Client: The binder covers a patch of beta strands and an adjoining loop on a DUF3224 domain-containing protein from Alphaproteobacteria.

The target sequence is: MQPQVRAIIAASAHAFVTGKKVAGLYDHTAGRHLRIAAEARGEHLQGYDGDHDVRFGGTLPELRAADASVHMQIEGATANGFDRGSAGHFTANVTERLVQLYDHAHGAWFAFEVQIA

The starting minibinder, 78 residues long, is: NEEKYSEALEILKRIKELAKEDSDTYEEISKRLKAYEELLEKYPEPGIKLVFSNLRYFYNFFKERGNEEAVEYIAKYL

Backbone model:
């Protein structure tokens, strides 16, 4: 999975699970700040990746981001889905300030600390 | 668990030491190492998962730079 897509999934999953507006992410895997925003209203997501000047969003279970197409289902504090770009599944575990993402295509965990608006 | 937490800390400490043998190498990955350490301290279980599942990254990083001591160290955990 592309790093940009992981960040978009993390921000989207957090917005859906918590209902809070995401104002940014700290990528603990890369050690850098990401300019990403996401807001969910019901099953609809609107998002913006400020580092790439790209809008993302959609209506569950389907999300799009530039060249990315993602299937996502929310169950409690967990988002499960499939990234069509990498043909790989993912699982995101959401807490108030952290998203842990497992990328099956990459075979590794990733972590994002969430900044709330 | 406590054993994996201690192992994760030791791995990060050792990777940092081995990266500092070359200032260009350390400068390139220092932000990543710091971010791993911060996560491990603040959220131990997430930090453990991050460290152990990303060892292949560090293996490849040092292999590309010819740091055989680091490669041999990391290989123990792969």
């Amino acid at each position: 999975m592309q790093p940009q897509v992981r960040a978009i999934i993390a921000a989207s999953a957090h917005a859906f699970v918590t209902g809070k507006k995401v104002a940014g992410l700290y990528d603990h895997t890369a050690g850098r700040h990401l300019r990403i925003a996401a807001e969910a209203r019901g099953e609809h997501l609107q998002g913006y990746d400020g580092d790439h000047d790209v809008r993302f969003g959609g209506t569950l279970p389907e999300l799009r981001a530039a060249d990315a197409s993602v299937h996502m289902q929310i169950e409690g504090a967990t988002a499960n889905g499939f990234d069509r770009g990498s043909a790989g599944h993912f699982t995101a575990n959401v807490t108030e300030r952290l998203v842990q993402l497992y990328d099956h295509a990459h075979g590794a965990w990733f972590a994002f600390e969430v900044q709330i608006a | 668990n406590e054993e994996k937490y201690s192992e994760a800390l030791e791995i990060l400490k050792r990777i940092k030491e081995l990266a500092k043998e070359d200032s260009d190498t350390y400068e390139e990955i220092s932000k990543r190492l710091k971010a791993y350490e911060e996560l491990l301290e603040k959220y131990p279980e997430p930090g453990i998962k991050l460290v152990f599942s990303n060892l292949r990254y560090f293996y490849n990083f040092f292999k590309e730079r010819g740091n055989e001591e680091a490669v041999e160290y990391i290989a123990k955990y792969l």

How do they meet?

Consultant: The binder's second helix lies against the target's His28 to Ala30 loop and reaches Glu113, while its third covers target Leu98, Gln100, Ala108 and Trp109. All the structures and binding effects we discuss are computed predictions, not measurements.

Client: In the first round, suppose someone swaps in K49E and L50P. Binder Lys49 rests on target Trp109, and Leu50 on target His28 and Thr29. Is that an upgrade for binding?

Consultant: No, a large predicted downgrade, with no reliable bound arrangement. Proline probably disrupts the third helix, though the charge reversal may contribute.

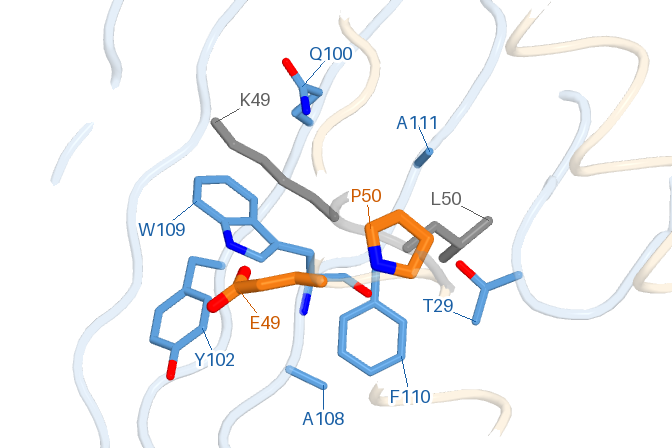
L50P and K49E are overlaid on the earlier pose near target Thr29 and Trp109, with old side chains gray, new ones orange and target residues blue. Dashes in these pictures mark polar contacts in a single prediction; a bond that most other predictions lack is treated as absent in the text.

Client: Binder Arg32 hydrogen-bonds to the target's Thr29 backbone, and Lys42 forms a salt bridge with target Glu113. Could R32L with K42R weaken the interaction?

Consultant: Yes, it is predicted to weaken it greatly, leaving the binder's placement uncertain. Leucine cannot make that side-chain bond, and arginine changes the bridge's geometry, but either could be responsible.

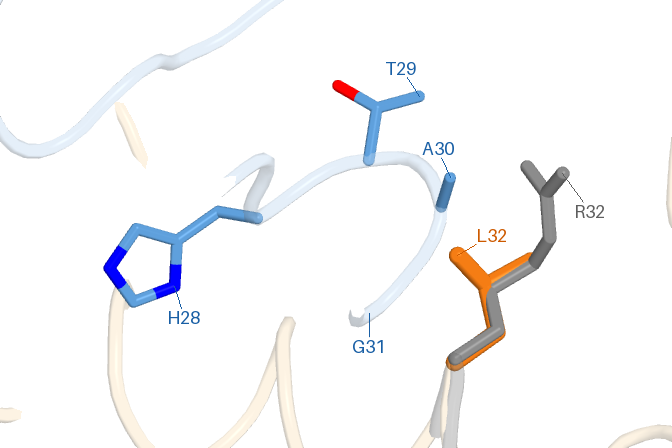
R32L is overlaid on the earlier pose beside target Thr29 and Ala30.

Client: Binder Pro46 sits against target Leu98 and Gln100, and Lys49 against target Trp109. Would you expect P46L with K49I to loosen the hold?

Consultant: Yes, the modelled hold loosens sharply, and no clear docking emerges. Proline may help shape the start of the third helix, though this pair doesn't isolate it.

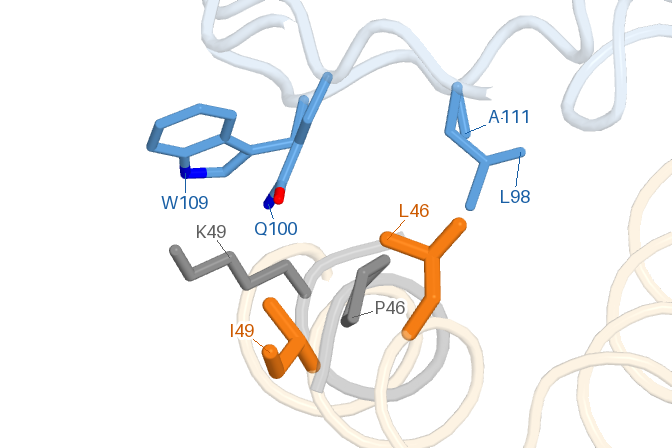
P46L and K49I appear with target Leu98, Gln100 and Trp109.

Client: Suppose A35S and P46K go in together. Binder Ala35 touches target Tyr26 and His28, and Pro46 touches target Leu98 and Gln100. An upgrade?

Consultant: No, a steep computed downgrade, without a dependable pose. A long, charged lysine may suit the target's Leu98 poorly, but the serine's share is unclear here.

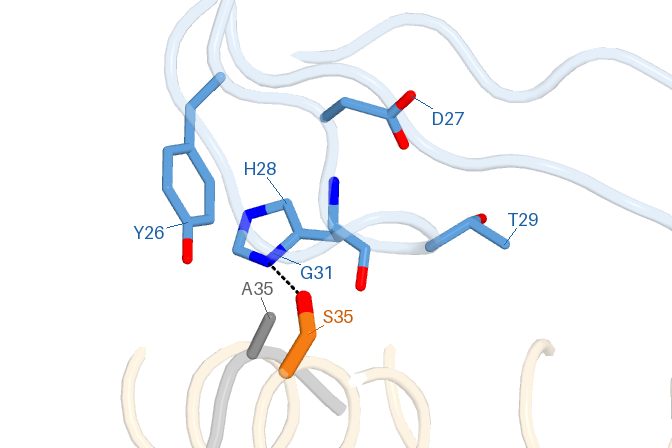
A35S is shown beside target Tyr26 and His28.

Client: Could L50Y alone weaken the interaction, given that binder Leu50 contacts target His28 and Thr29?

Consultant: Yes, predicted binding falls a long way, and the binder finds no definite seat. Tyrosine's rigid ring is probably too bulky for the space leucine fills.

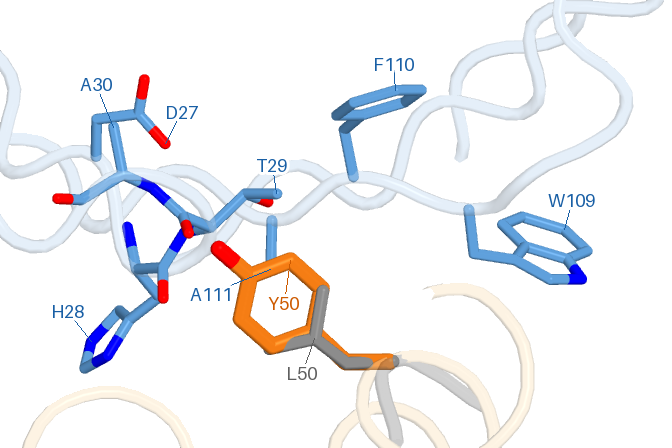
L50Y is overlaid on the earlier pose among target His28, Thr29 and Phe110.

Client: Would you expect P46Q with K49F to loosen the hold? They replace the proline on target Leu98 and Gln100 and the lysine on target Trp109.

Consultant: No, the predicted hold is about unchanged. Binder Gln46 keeps proline's partners, and Phe49 touches target Gln100 and Trp109. Binder Glu38 gains a hydrogen bond to target Tyr26, while binder Arg32 and Ala35 lose theirs to the loop. These shifts may cancel, and the starting design stays.

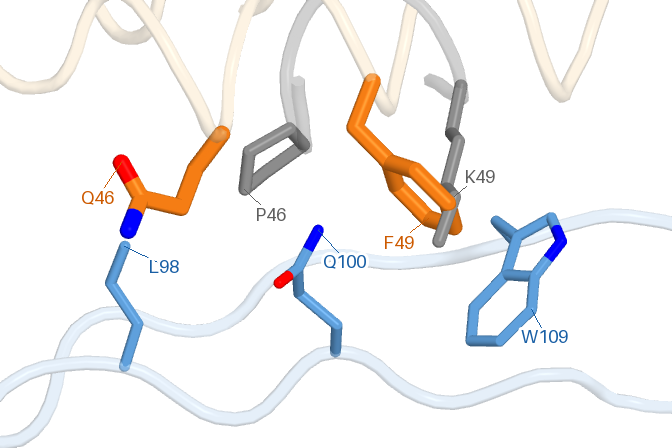
P46Q and K49F are shown against target Leu98, Gln100 and Trp109.

Client: Binder Asn54 hydrogen-bonds to the backbone of target Trp109. Suppose someone swaps in N54Q. Is that an upgrade?

Consultant: Yes, a predicted upgrade. Glutamine keeps that bond and also touches target Thr29, while binder Tyr36 gains contact with target His28 and a bond to the Thr29 backbone. The extra methylene plausibly lets one amide side chain span strand and loop. N54Q is carried forward in the best design so far.

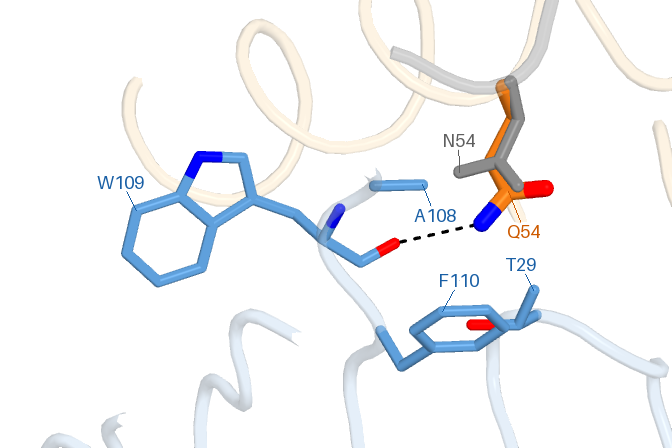
N54Q appears with target Thr29 and Trp109.

Client: On that design, could Y43W with L50R weaken the interaction? Binder Tyr43 leans on target Leu98, and Leu50 on target His28 and Thr29.

Consultant: Yes, severely in the prediction, which gives no trustworthy complex. Burying arginine's charge in leucine's place is probably costly, and tryptophan may add crowding.

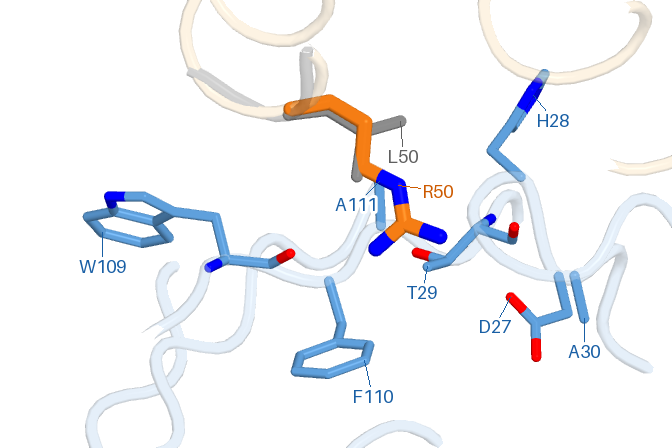
L50R is overlaid on the earlier pose near target His28, Thr29 and Ala111.

Client: Would you expect P46H by itself to loosen the hold, where proline meets target Leu98 and Gln100?

Consultant: Yes, the computed hold loosens greatly. Yet histidine keeps both partners, and its backbone gains a hydrogen bond to target Gln100, so the contacts don't explain the loss.

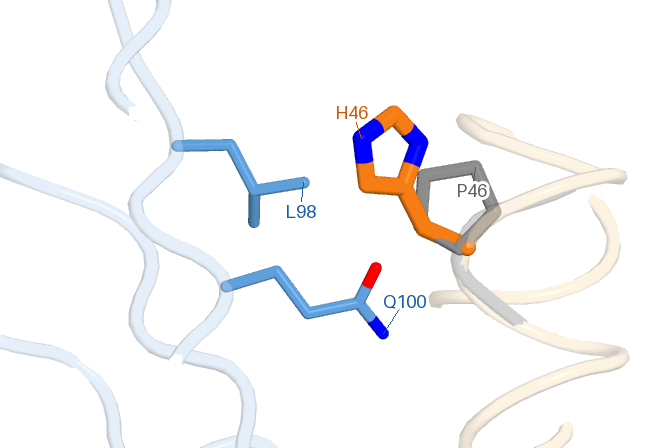
P46H is shown beside target Leu98 and Gln100.

Client: Suppose the mutations are R32K and P46R. Binder Arg32 bonds to the target's Thr29 backbone and touches its Ala30, while binder Pro46 covers target Leu98 and Gln100. An upgrade?

Consultant: No, a major predicted downgrade, with the docking unresolved. As with lysine earlier, a positive charge at binder position 46 may be unwelcome, although neither mutation comes alone.

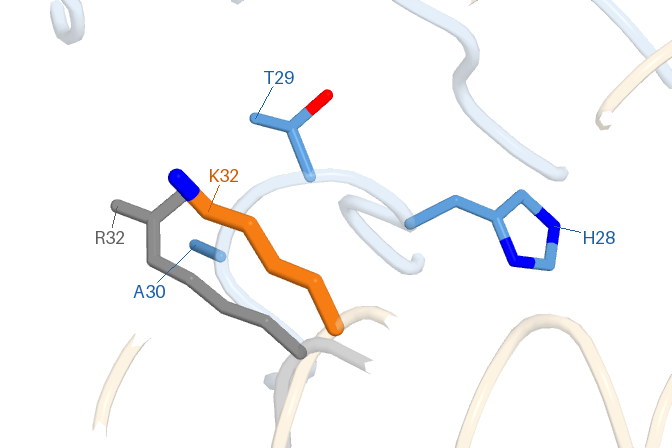
R32K appears beside target His28, Thr29 and Ala30.

Client: Binder Leu50 touches target His28 and Thr29. Binder Ser53 nestles against target Ala108 and Trp109, bonding to the latter's backbone. Could L50Q with S53H weaken the interaction?

Consultant: Yes, it is expected to be far weaker, and no convincing pose remains. Glutamine puts a polar group in a hydrophobic residue's place, and histidine needs more room than serine; either could hurt.

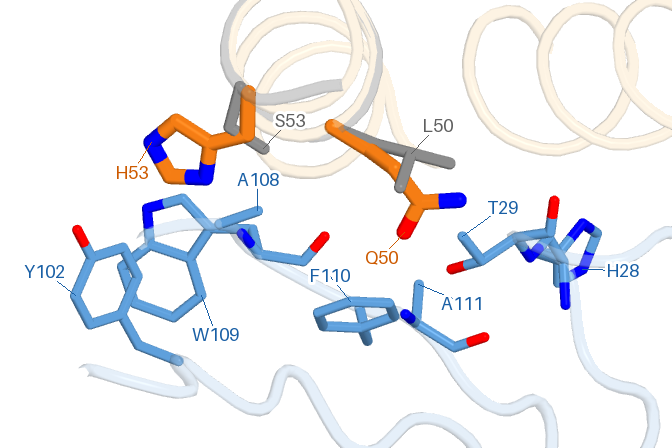
L50Q and S53H are overlaid on the earlier pose near target Thr29, Ala108 and Trp109.

Client: Would you expect A35S alone to loosen the hold? The alanine contacts target Tyr26 and His28, and its backbone bonds to that histidine.

Consultant: No, the modelled hold is much the same. Serine keeps those contacts and adds hydrogen bonding to target His28, perhaps only repaying the cost of taking its hydroxyl out of water. It isn't kept, but it points to P46K as the likelier problem in their earlier pairing.

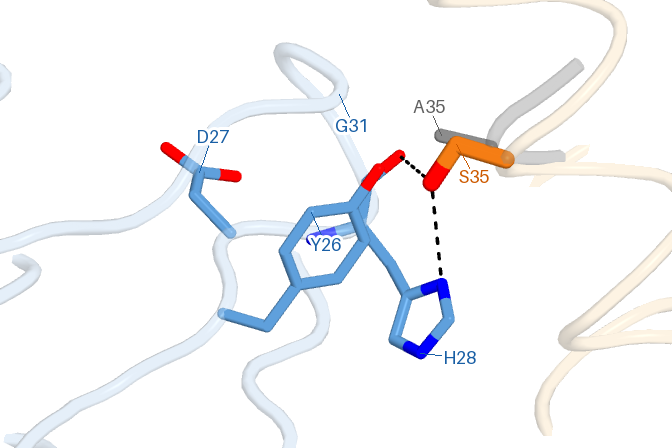
A35S is shown with target Tyr26, Asp27 and His28.

Client: Suppose someone swaps in R32K and Y36R. Both old residues bond to the target's Thr29 backbone; the arginine also touches target Ala30, and the tyrosine target His28 and Thr29. Is that an upgrade?

Consultant: Yes, a computed upgrade. Binder Lys32 keeps only the Ala30 contact, while Arg36 touches target Thr29 and bonds to its backbone. Binder Gln54 gains a bond to Thr29 too, binder Tyr43 reaches target Glu113, and binder Leu50 trades the loop for target Ala111. The interface may settle more favorably overall, though neither mutation can take sole credit. Both join N54Q in the best design so far.

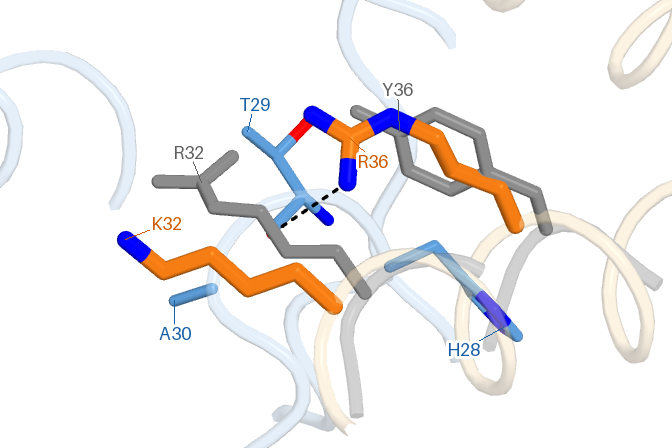
Y36R and R32K appear along target His28, Thr29 and Ala30.

Client: Could K49M with Y57H weaken that design's interaction? Binder Lys49 lies on target Trp109, and binder Tyr57 has no consistent partner on the target.

Consultant: Unlikely; predicted binding stays similar, so neither is kept. Methionine still meets the tryptophan, probably standing in for lysine's hydrocarbon stem. Binder His57 touches and hydrogen-bonds to target His106, with no evident net benefit.

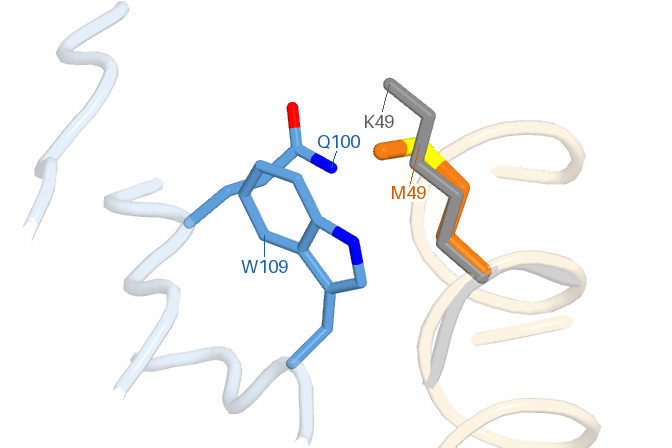
K49M is shown near target Gln100 and Trp109.

Client: Binder Tyr43, in the loop between helices, now contacts target Leu98 and Glu113. Would you expect Y43K to loosen the hold?

Consultant: Yes, the predicted hold is far looser. Lysine keeps Leu98 but loses Glu113 despite their opposite charges. Binder Leu39 and Leu50 also lose target Ala111, and Leu50 loses target Phe110, suggesting that the ring supports the neighboring hydrophobic packing.

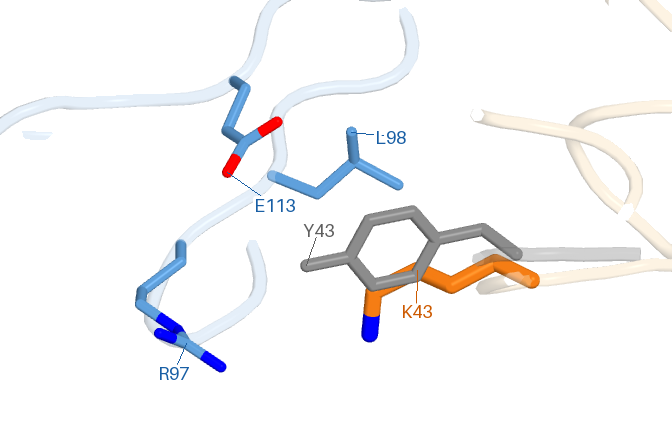
Y43K appears with target Arg97, Leu98 and Glu113.

Client: Suppose S53V replaces the serine that touches target Ala108 and bonds to the target's Trp109 backbone. An upgrade?

Consultant: No, a large modelled downgrade, with no settled binding position. Valine lacks the hydroxyl for that bond, and its branched side chain probably crowds the strand.

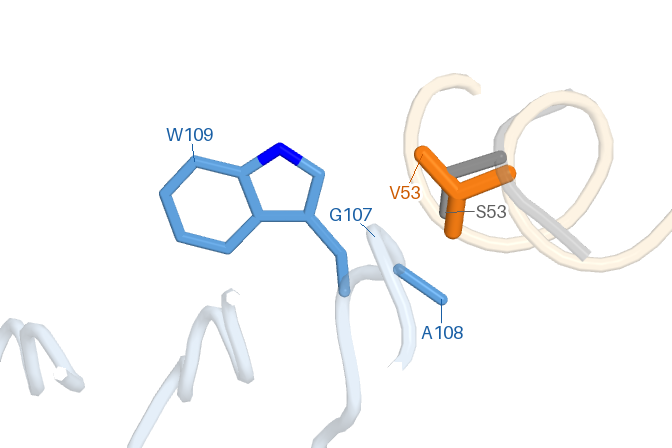
S53V is overlaid on the earlier pose beside target Gly107, Ala108 and Trp109.

Client: Neither Lys13, on the binder's first helix, nor its Tyr57 keeps in touch with the target. Could K13E with Y57H weaken the interaction?

Consultant: Unlikely; it is computed to stay similar, and this round isn't carried forward. Binder Glu13 makes no lasting contact, and His57 rests on target His106, which again seems to offer little.

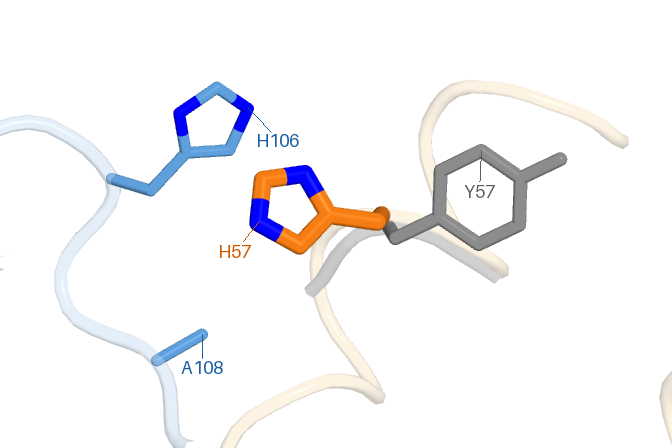
Y57H is shown near target His106 and Ala108.

Client: Binder Ala35 fits against target Tyr26 and His28, and Arg36 bonds to the target's Thr29 backbone. Would you expect A35V with R36L to loosen the hold?

Consultant: Yes, it loosens drastically in the prediction, and the binder can't be placed reliably. Valine may crowd the loop, and leucine cannot supply arginine's hydrogen bond, but their effects aren't separated.

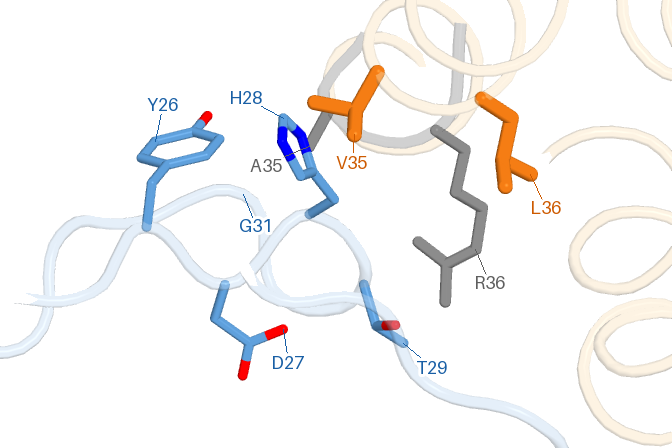
A35V and R36L appear with target Tyr26, His28 and Thr29.

Client: Which design comes out best overall?

Consultant: The one carrying R32K, Y36R and N54Q. It is predicted to bind far better than the start, with a confidently modelled interface.

Its sequence is: NEEKYSEALEILKRIKELAKEDSDTYEEISKKLKAREELLEKYPEPGIKLVFSQLRYFYNFFKERGNEEAVEYIAKYL

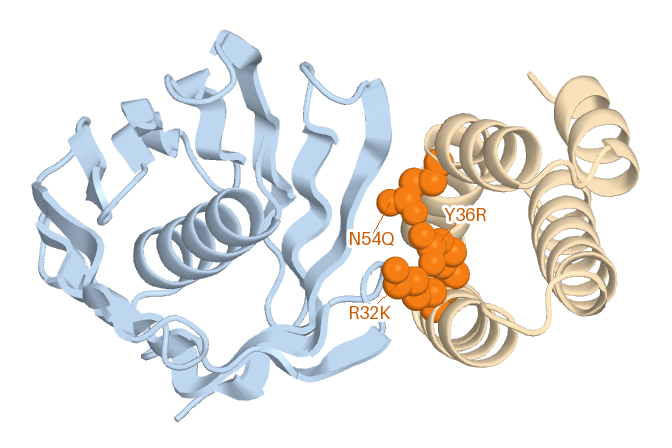
The whole final complex shows the target in pale blue and the binder in pale orange, with the R32K, Y36R and N54Q side chains as orange spheres.

Client: So what does this target want from a binder?

Consultant: The predictions favor hydrogen bonds to its backbone, arranged around snug hydrophobic packing. Binder Arg36 bonds to target Thr29, the small Ser53 to target Trp109, and Gln54 spans both. Between them, binder Leu39 and Leu50 cover target Ala111 and its neighbors. An aromatic Tyr43 on the binder meets target Leu98 and Glu113, and binder Lys42 pairs with that glutamate.

They also favor a small residue at binder position 35, lysine at 32 when Arg36 accompanies it, and proline at 46, although glutamine is tolerated there alongside Phe49. Position 49 appears to accept several side chains that can lie on target Trp109.

They argue against tyrosine at binder position 50, valine at 53, lysine at 43 and histidine at 46. Less certainly, because the evidence comes from pairs, they disfavor proline or polar residues at 50 and positive charge at 46. Extra hydrogen bonds to target His28 or His106 bring no clear predicted gain, so preserving the close fit matters more than simply adding contacts.